Scientist: The target is GTP cyclohydrolase I from a marine metagenome, possibly just one domain of it. The site is a beta strand with neighboring helices and loops, and the binder is a 69-residue miniprotein.

Target sequence: MIIEKNISIRSHCEHHMAPIIGFAHVAYIPSKKVVGLSKLARVVEAFSKRLQTQERLTMQIAKTIMDVLQPRGVAVTIDAIHHCMTNRGIKKERATTITNYFLGAFKEDLSFQNRYLRYINKD

Starting binder: DYQTMEIVFKKDGKEIRLLILPRNKPDEYKYQVGALVKENGKYRLLEKKKAKSFKEAKKILEEYFKKYQ

Structure prediction before any mutation:
């Protein structure tokens, strides 16, 4: 599998127009096509530059990679802080929101999911 | 297809984890929503609820966030 970690995210919540700031992790299992890491980051950036929900952003990135590369599987994770949650709702503790979207082999085989999740959670 | 969401935060020095996972059961409830607390490296279940859609599951997740923050 090919994995790009820690792609910077700056998007805006469609409900409050407040920033969503964090990181995306993207993986795919190649079939016929591979792309450079900068192109994966550009896909993430393109969807981030609009009003979003975090779960929709995660899904749109995953589905676009599946459509363009036709890989055996796609995994996308976004780990972000929502500005509206950190400003007024949680004064002492920061909440992080984590969304995953798994397609193909990552959806159907938990061993691929577990390998991916273990990798992105390492330092 | 396989979509998850979680909110992680600390309350009273303990990690609280709220999560949505898909269910693989032959019924209308596509998602499980859970609230867990991490104590001594282990998670303990606080409560759970089933949901028919991701949208419904997200509403339950937000209710848990209000309850446990």
């Amino acid at each position: 599998m090919i994995i790009e970690k820690n792609i910077s995210i700056r998007s805006h919540c469609e409900h409050h127009m407040a920033p969503i700031i964090g990181f995306a992790h993207v993986a795919y299992i190649p079939s016929k096509k591979v792309v450079g890491l900068s192109k994966l980051a550009r896909v993430v950036e393109a969807f981030s530059k609009r009003l979003q929900t975090q779960e929709r952003l995660t899904m749109q990135i995953a589905k676009t990679i599946m459509d363009v590369l036709q890989p055996r599987g796609v995994a996308v994770t976004i780990d972000a802080i929502h500005h509206c949650m950190t400003n007024r709702g949680i004064k002492k503790e920061r909440a992080t929101t984590i969304t995953n979207y798994f397609l193909g082999a990552f959806k159907e085989d938990l061993s691929f999911q577990n390998r991916y999740l273990r990798y992105i959670n390492k330092d | 297809d396989y979509q998850t969401m979680e909110i992680v935060f600390k309350k009273d020095g303990k990690e609280i984890r709220l999560l949505i996972l898909p269910r693989n059961k032959p019924d209308e409830y596509k998602y499980q929503v859970g609230a867990l607390v991490k104590e001594n490296g282990k998670y303990r279940l606080l409560e759970k609820k089933k949901a028919k859609s991701f949208k419904e599951a997200k509403k339950i997740l937000e209710e848990y966030f209000k309850k446990y923050q």

How do they meet?

Colleague: The binder's first strand pairs with that target strand through backbone hydrogen bonds, while its helix rests against residues nearby. All structures and binding outcomes here are computational estimates, and none has been measured.

Scientist: The first design changes E to L at position 6 and F to I at position 65. Binder E6 pairs with target I98, and F65, on the helix, touches target M85 and A95. What happens?

Colleague: Predicted binding is reduced. L6 keeps the same contacts, but I65 lies against target R88, G89 and I90 instead. Losing the ring's fit may be the cost, though neither mutation is isolated.

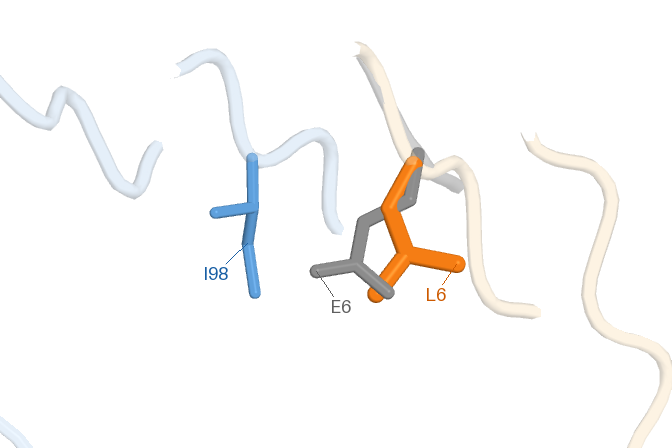
E to L at position 6 near target I98, with the old side chain gray, the new one orange and target residues blue. Throughout, dashed lines are the polar contacts of just the one model drawn; a bond that most other predictions lack is treated as absent in the text.

Scientist: What about K to E at position 38, on the binder's third strand? That lysine has no lasting contact with the target.

Colleague: The design ranks worse than the parent sequence, meaning the best so far. E38 also stays clear of the target, yet the binder docks differently. The contacts don't explain why.

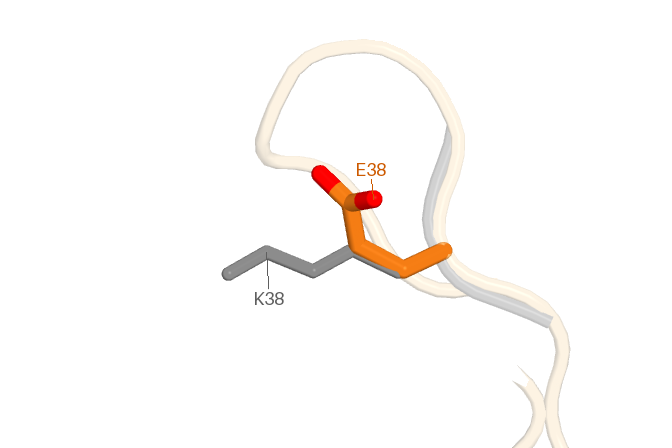
K to E at position 38, with the old binder overlaid on the new pose and no target residue in range.

Scientist: Next come M to S at position 5 and F to Y at position 65. M5 lies against target T97 and T99, and F65 against M85 and A95.

Colleague: The calculation strongly disfavors this pair and finds no reliable placement for the binder. Serine removes nonpolar bulk and tyrosine adds a hydroxyl at a nonpolar contact, so either could be responsible.

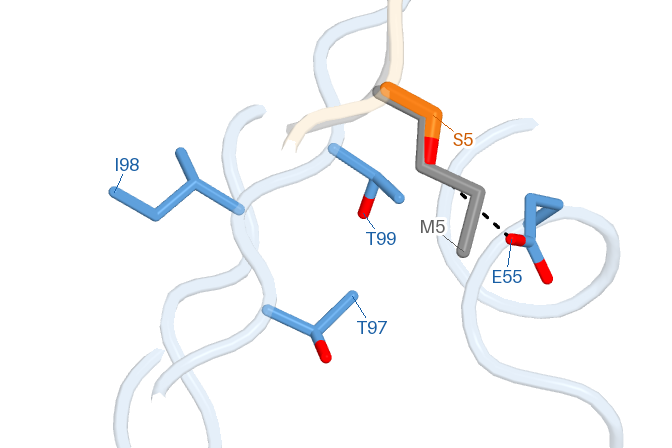
M to S at position 5, with target E55, T97, I98 and T99.

Scientist: And Q to H at position 3 with F to I at position 9? On the first strand, Q3 touches target Y101 and F9 touches target A95.

Colleague: The modelled interaction gets weaker. H3 adds target E55, and binder K10 gains a backbone hydrogen bond to target R94. However, I9 only grazes R94 and A95, and binder F65 loses A95. Poorer coverage of that alanine may outweigh the gains.

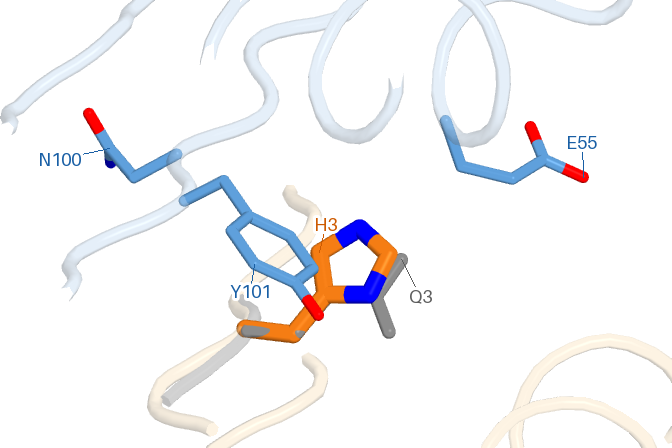
Q to H at position 3, with target E55, N100 and Y101.

Scientist: Take I to L at position 7 and K to M at position 10. I7 rests on target M85, while K10 just brushes target E93.

Colleague: That design is less likely to bind, by the model. L7 still meets M85, but M10 has no stable partner. Binder M5 trades target T97 for E55, and binder D1 gains a salt bridge to target K63. Leucine may suit the strand less than beta-branched isoleucine, but the mutations can't be separated.

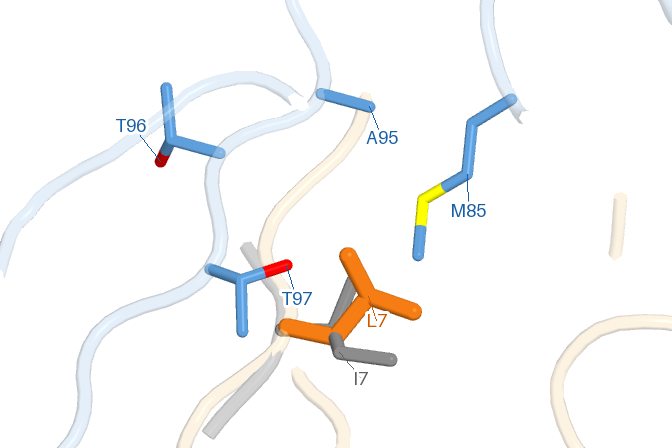
I to L at position 7, with target M85, A95, T96 and T97.

Scientist: How about K to R at position 10, beside target E93, with F to L at position 65, over target M85 and A95?

Colleague: It ranks worse. R10 makes fuller contact with E93 and the D1 salt bridge appears again, but L65 holds only M85. Leucine may be too small to span the patch as phenylalanine does.

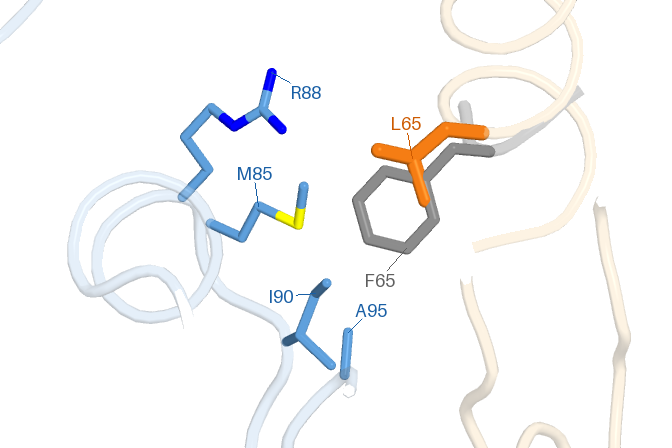
F to L at position 65, with target M85, R88, I90 and A95.

Scientist: On the binder's helix, K58 leans on target E55 and forms a salt bridge with it. What does K to Y at position 58 do?

Colleague: It reduces predicted binding. Tyrosine hardly reaches E55 and has no positive charge to offer it. The lost charge pairing probably matters, even though binder D1 picks up target K63.

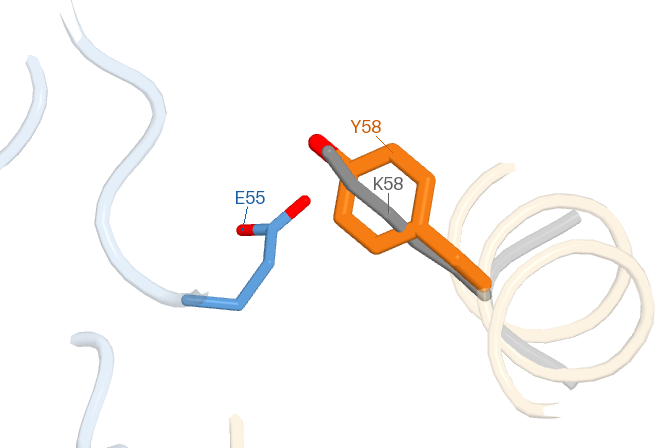
K to Y at position 58, with target E55.

Scientist: Binder F54 also sits against target E55. What follows from F to R at position 54?

Colleague: The calculation disfavors it. Despite its opposite charge, arginine only skims E55. Binder M5 now touches that glutamate, but binder K58 loses its packing there, as does E6 against target I98. The ring may help seat the helix.

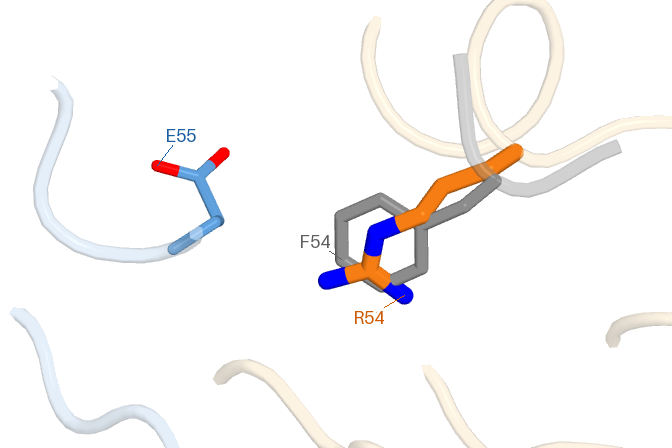
F to R at position 54, with target E55.

Scientist: And F to Q at position 9 alone, where the ring covers target A95?

Colleague: The modelled interaction weakens. Glutamine makes only glancing contact with target R94 and A95, much as isoleucine does. This suggests that a broad nonpolar ring covers the alanine better.

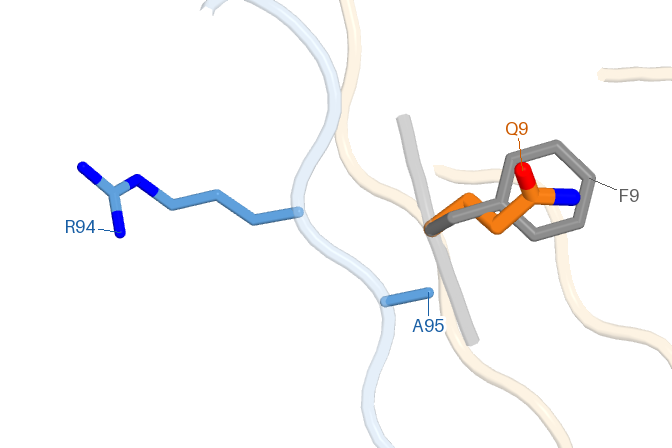
F to Q at position 9, with target R94 and A95.

Scientist: Now Y to H at position 2 with F to A at position 65. Y2 pairs with the backbone of target F102 and touches F102, K107 and Q113, while F65 spans M85 and A95.

Colleague: This ranks far worse. H2 retains F102 and K107 and hydrogen bonds to Q113. A65 meets target I90 instead of its old partners, binder I7 and F9 also reach I90, and F9 adds target K92. Removing the F65 ring plausibly rearranges this cluster, though histidine may share the blame.

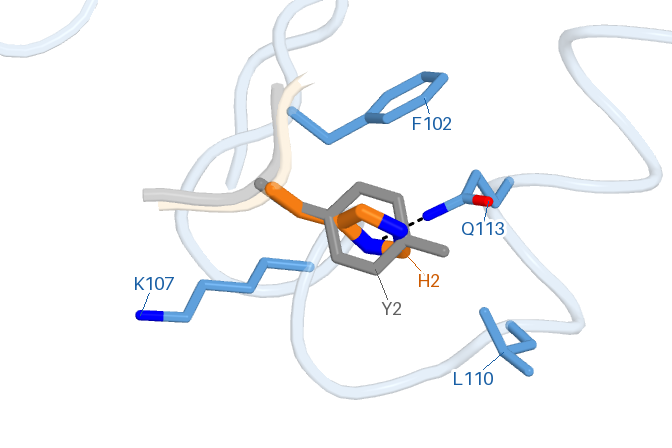
Y to H at position 2, with target F102, K107, L110 and Q113.

Scientist: What of E to N at position 6 and I to N at position 7, which contact target I98 and M85 respectively?

Colleague: Predicted binding is about unchanged, and the parent sequence stays. The binder adopts another pose, in which neither asparagine steadily touches the target. The tie therefore says little about what the original interface tolerates.

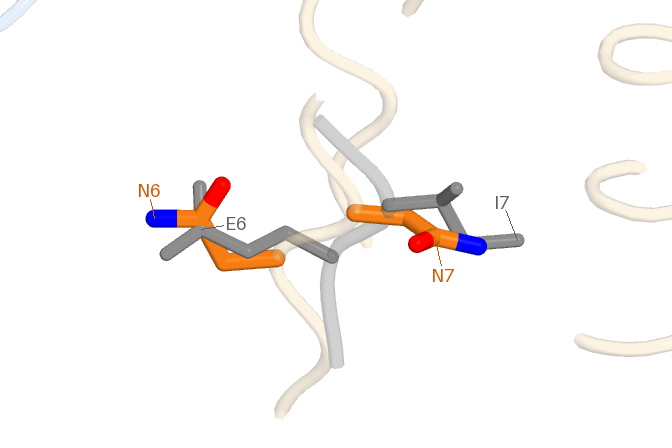
E to N at position 6 and I to N at position 7, with the old binder overlaid on the new pose and no target residue in range.

Scientist: Consider Y to D at position 2, replacing the ring beside target F102, K107 and Q113.

Colleague: By the model, binding is less likely. The binder sits differently, with D2 forming a salt bridge to target R50. A short, charged side chain probably can't replace the tyrosine's broad contact.

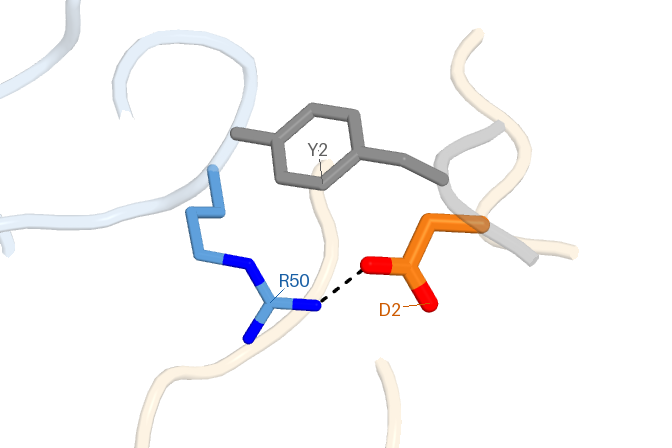
Y to D at position 2 near target R50, with the old binder overlaid on the new pose.

Scientist: Then Q to E at position 32 with K to E at position 38. Both are on the third strand, without lasting target contacts.

Colleague: Predicted binding is improved, and this becomes the parent sequence. Neither glutamate engages the target. Binder D1 bridges to target K63, but it also does so in designs that rank worse. Since E38 alone is disfavored, E32 seems to matter, by itself or in combination. Longer-range electrostatics is one possibility, but the contacts don't settle it.

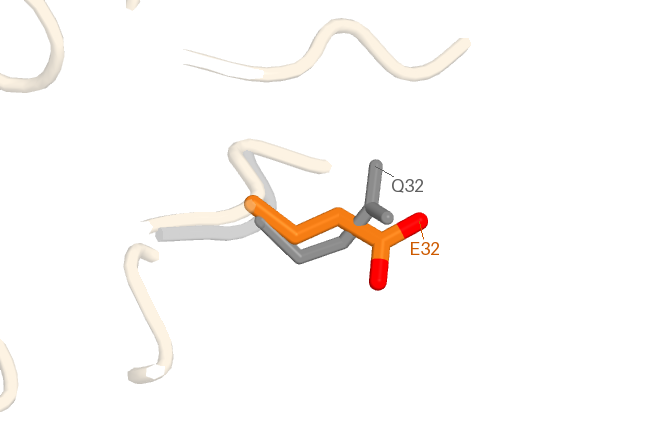
Q to E at position 32, with no target residue close enough to show.

Scientist: From that parent, what about E to I at position 6 and V to L at position 8? Their backbones pair with target I98 and T96.

Colleague: The modelled interaction gets much weaker. The binder shifts, neither new residue holds a contact, and the D1 salt bridge disappears. Side chains can apparently disturb strand pairing even where the hydrogen bonds belong to the backbone.

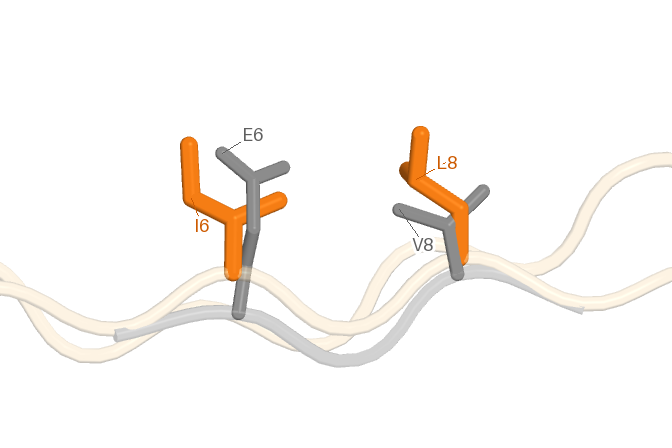
V to L at position 8 and E to I at position 6, with the old binder overlaid on the new pose and no target residue in range.

Scientist: How does M to L at position 5 fare, over target T97 and T99?

Colleague: It ranks worse. Leucine keeps both threonines and adds target E55, so no lost contact explains it. Perhaps flexible, unbranched methionine fits this surface more closely.

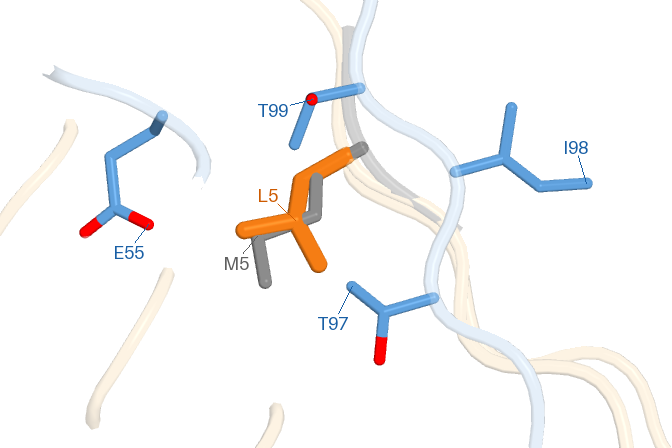
M to L at position 5, with target E55, T97, I98 and T99.

Scientist: And V to M at position 8, whose backbone pairs with target T96?

Colleague: That is disfavored by the calculation. The pairing survives, and methionine also reaches target I98. Valine's preference for strand geometry may be worth more than the added contact.

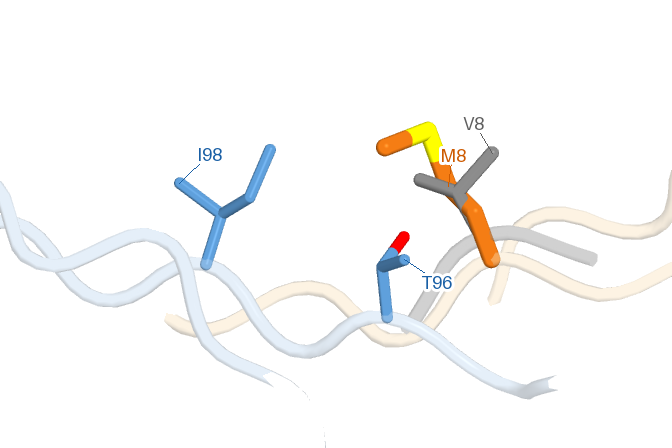
V to M at position 8, with target T96 and I98.

Scientist: What about M to S at position 5 by itself, again facing target T97 and T99?

Colleague: Predicted binding is sharply reduced. Serine hydrogen bonds to target E55 but leaves both threonines. Because leucine keeps them and costs less, nonpolar coverage here seems important.

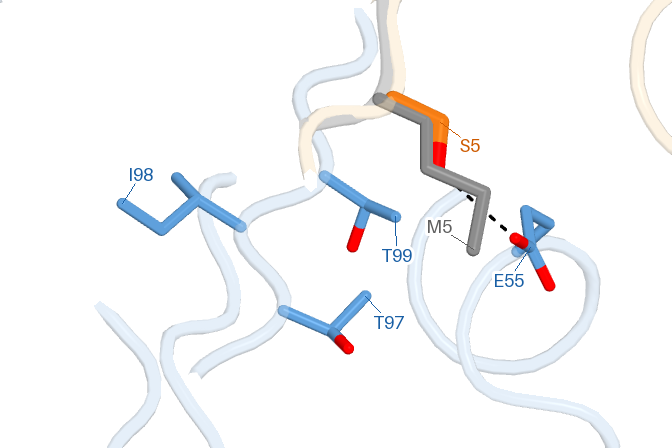
M to S at position 5, with target E55, T97, I98 and T99.

Scientist: And Q to L at position 3, where glutamine touches target Y101?

Colleague: The calculation favors it, and it is carried forward. Leucine keeps Y101 and adds target E55 and M59, although the D1 salt bridge is lost. A nonpolar side chain probably nestles better between the methionine and the tyrosine ring. Histidine, in the earlier pair, doesn't reach M59.

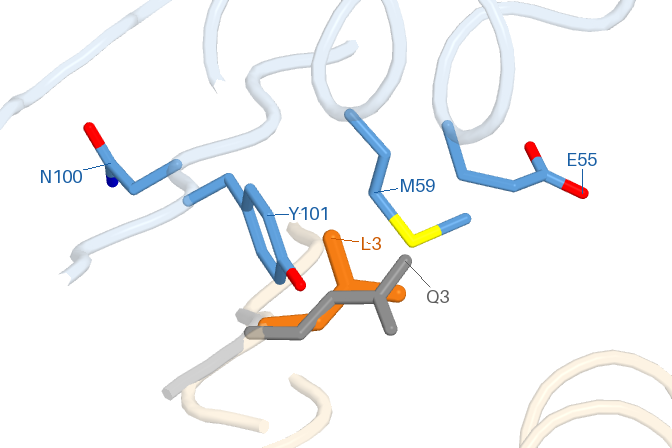
Q to L at position 3, with target E55, M59, N100 and Y101.

Scientist: Which design is best overall?

Colleague: That one, which ranks far better than the start. It combines Q to L at position 3, Q to E at position 32 and K to E at position 38, and its interface is predicted with confidence.

Final binder: DYLTMEIVFKKDGKEIRLLILPRNKPDEYKYEVGALVEENGKYRLLEKKKAKSFKEAKKILEEYFKKYQ

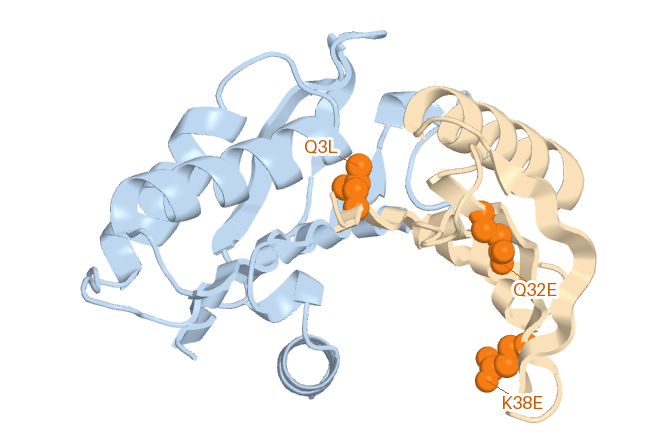
The final complex, with the target pale blue, the binder pale orange and side chains that differ from the start as orange spheres.

Scientist: So what does this target want from a binder?

Colleague: The predictions favor a strand whose positions 2, 4, 6 and 8 pair with target F102, N100, I98 and T96, with tyrosine at 2 and valine at 8. Alternating with these, they favor nonpolar side chains: L3 against target M59 and Y101, M5 over T97 and T99, I7 on M85 and F9 on A95.

On the binder's helix, they favor F65 across target M85 and A95, though it is only ever changed alongside another residue, and a ring at 54 with a positive charge at 58 beside target E55. Away from the interface, glutamates at 32 and 38 are favored together. The predictions argue against shrinking position 5, replacing the interface rings with polar residues, or assuming that an added contact makes up for a poorer fit.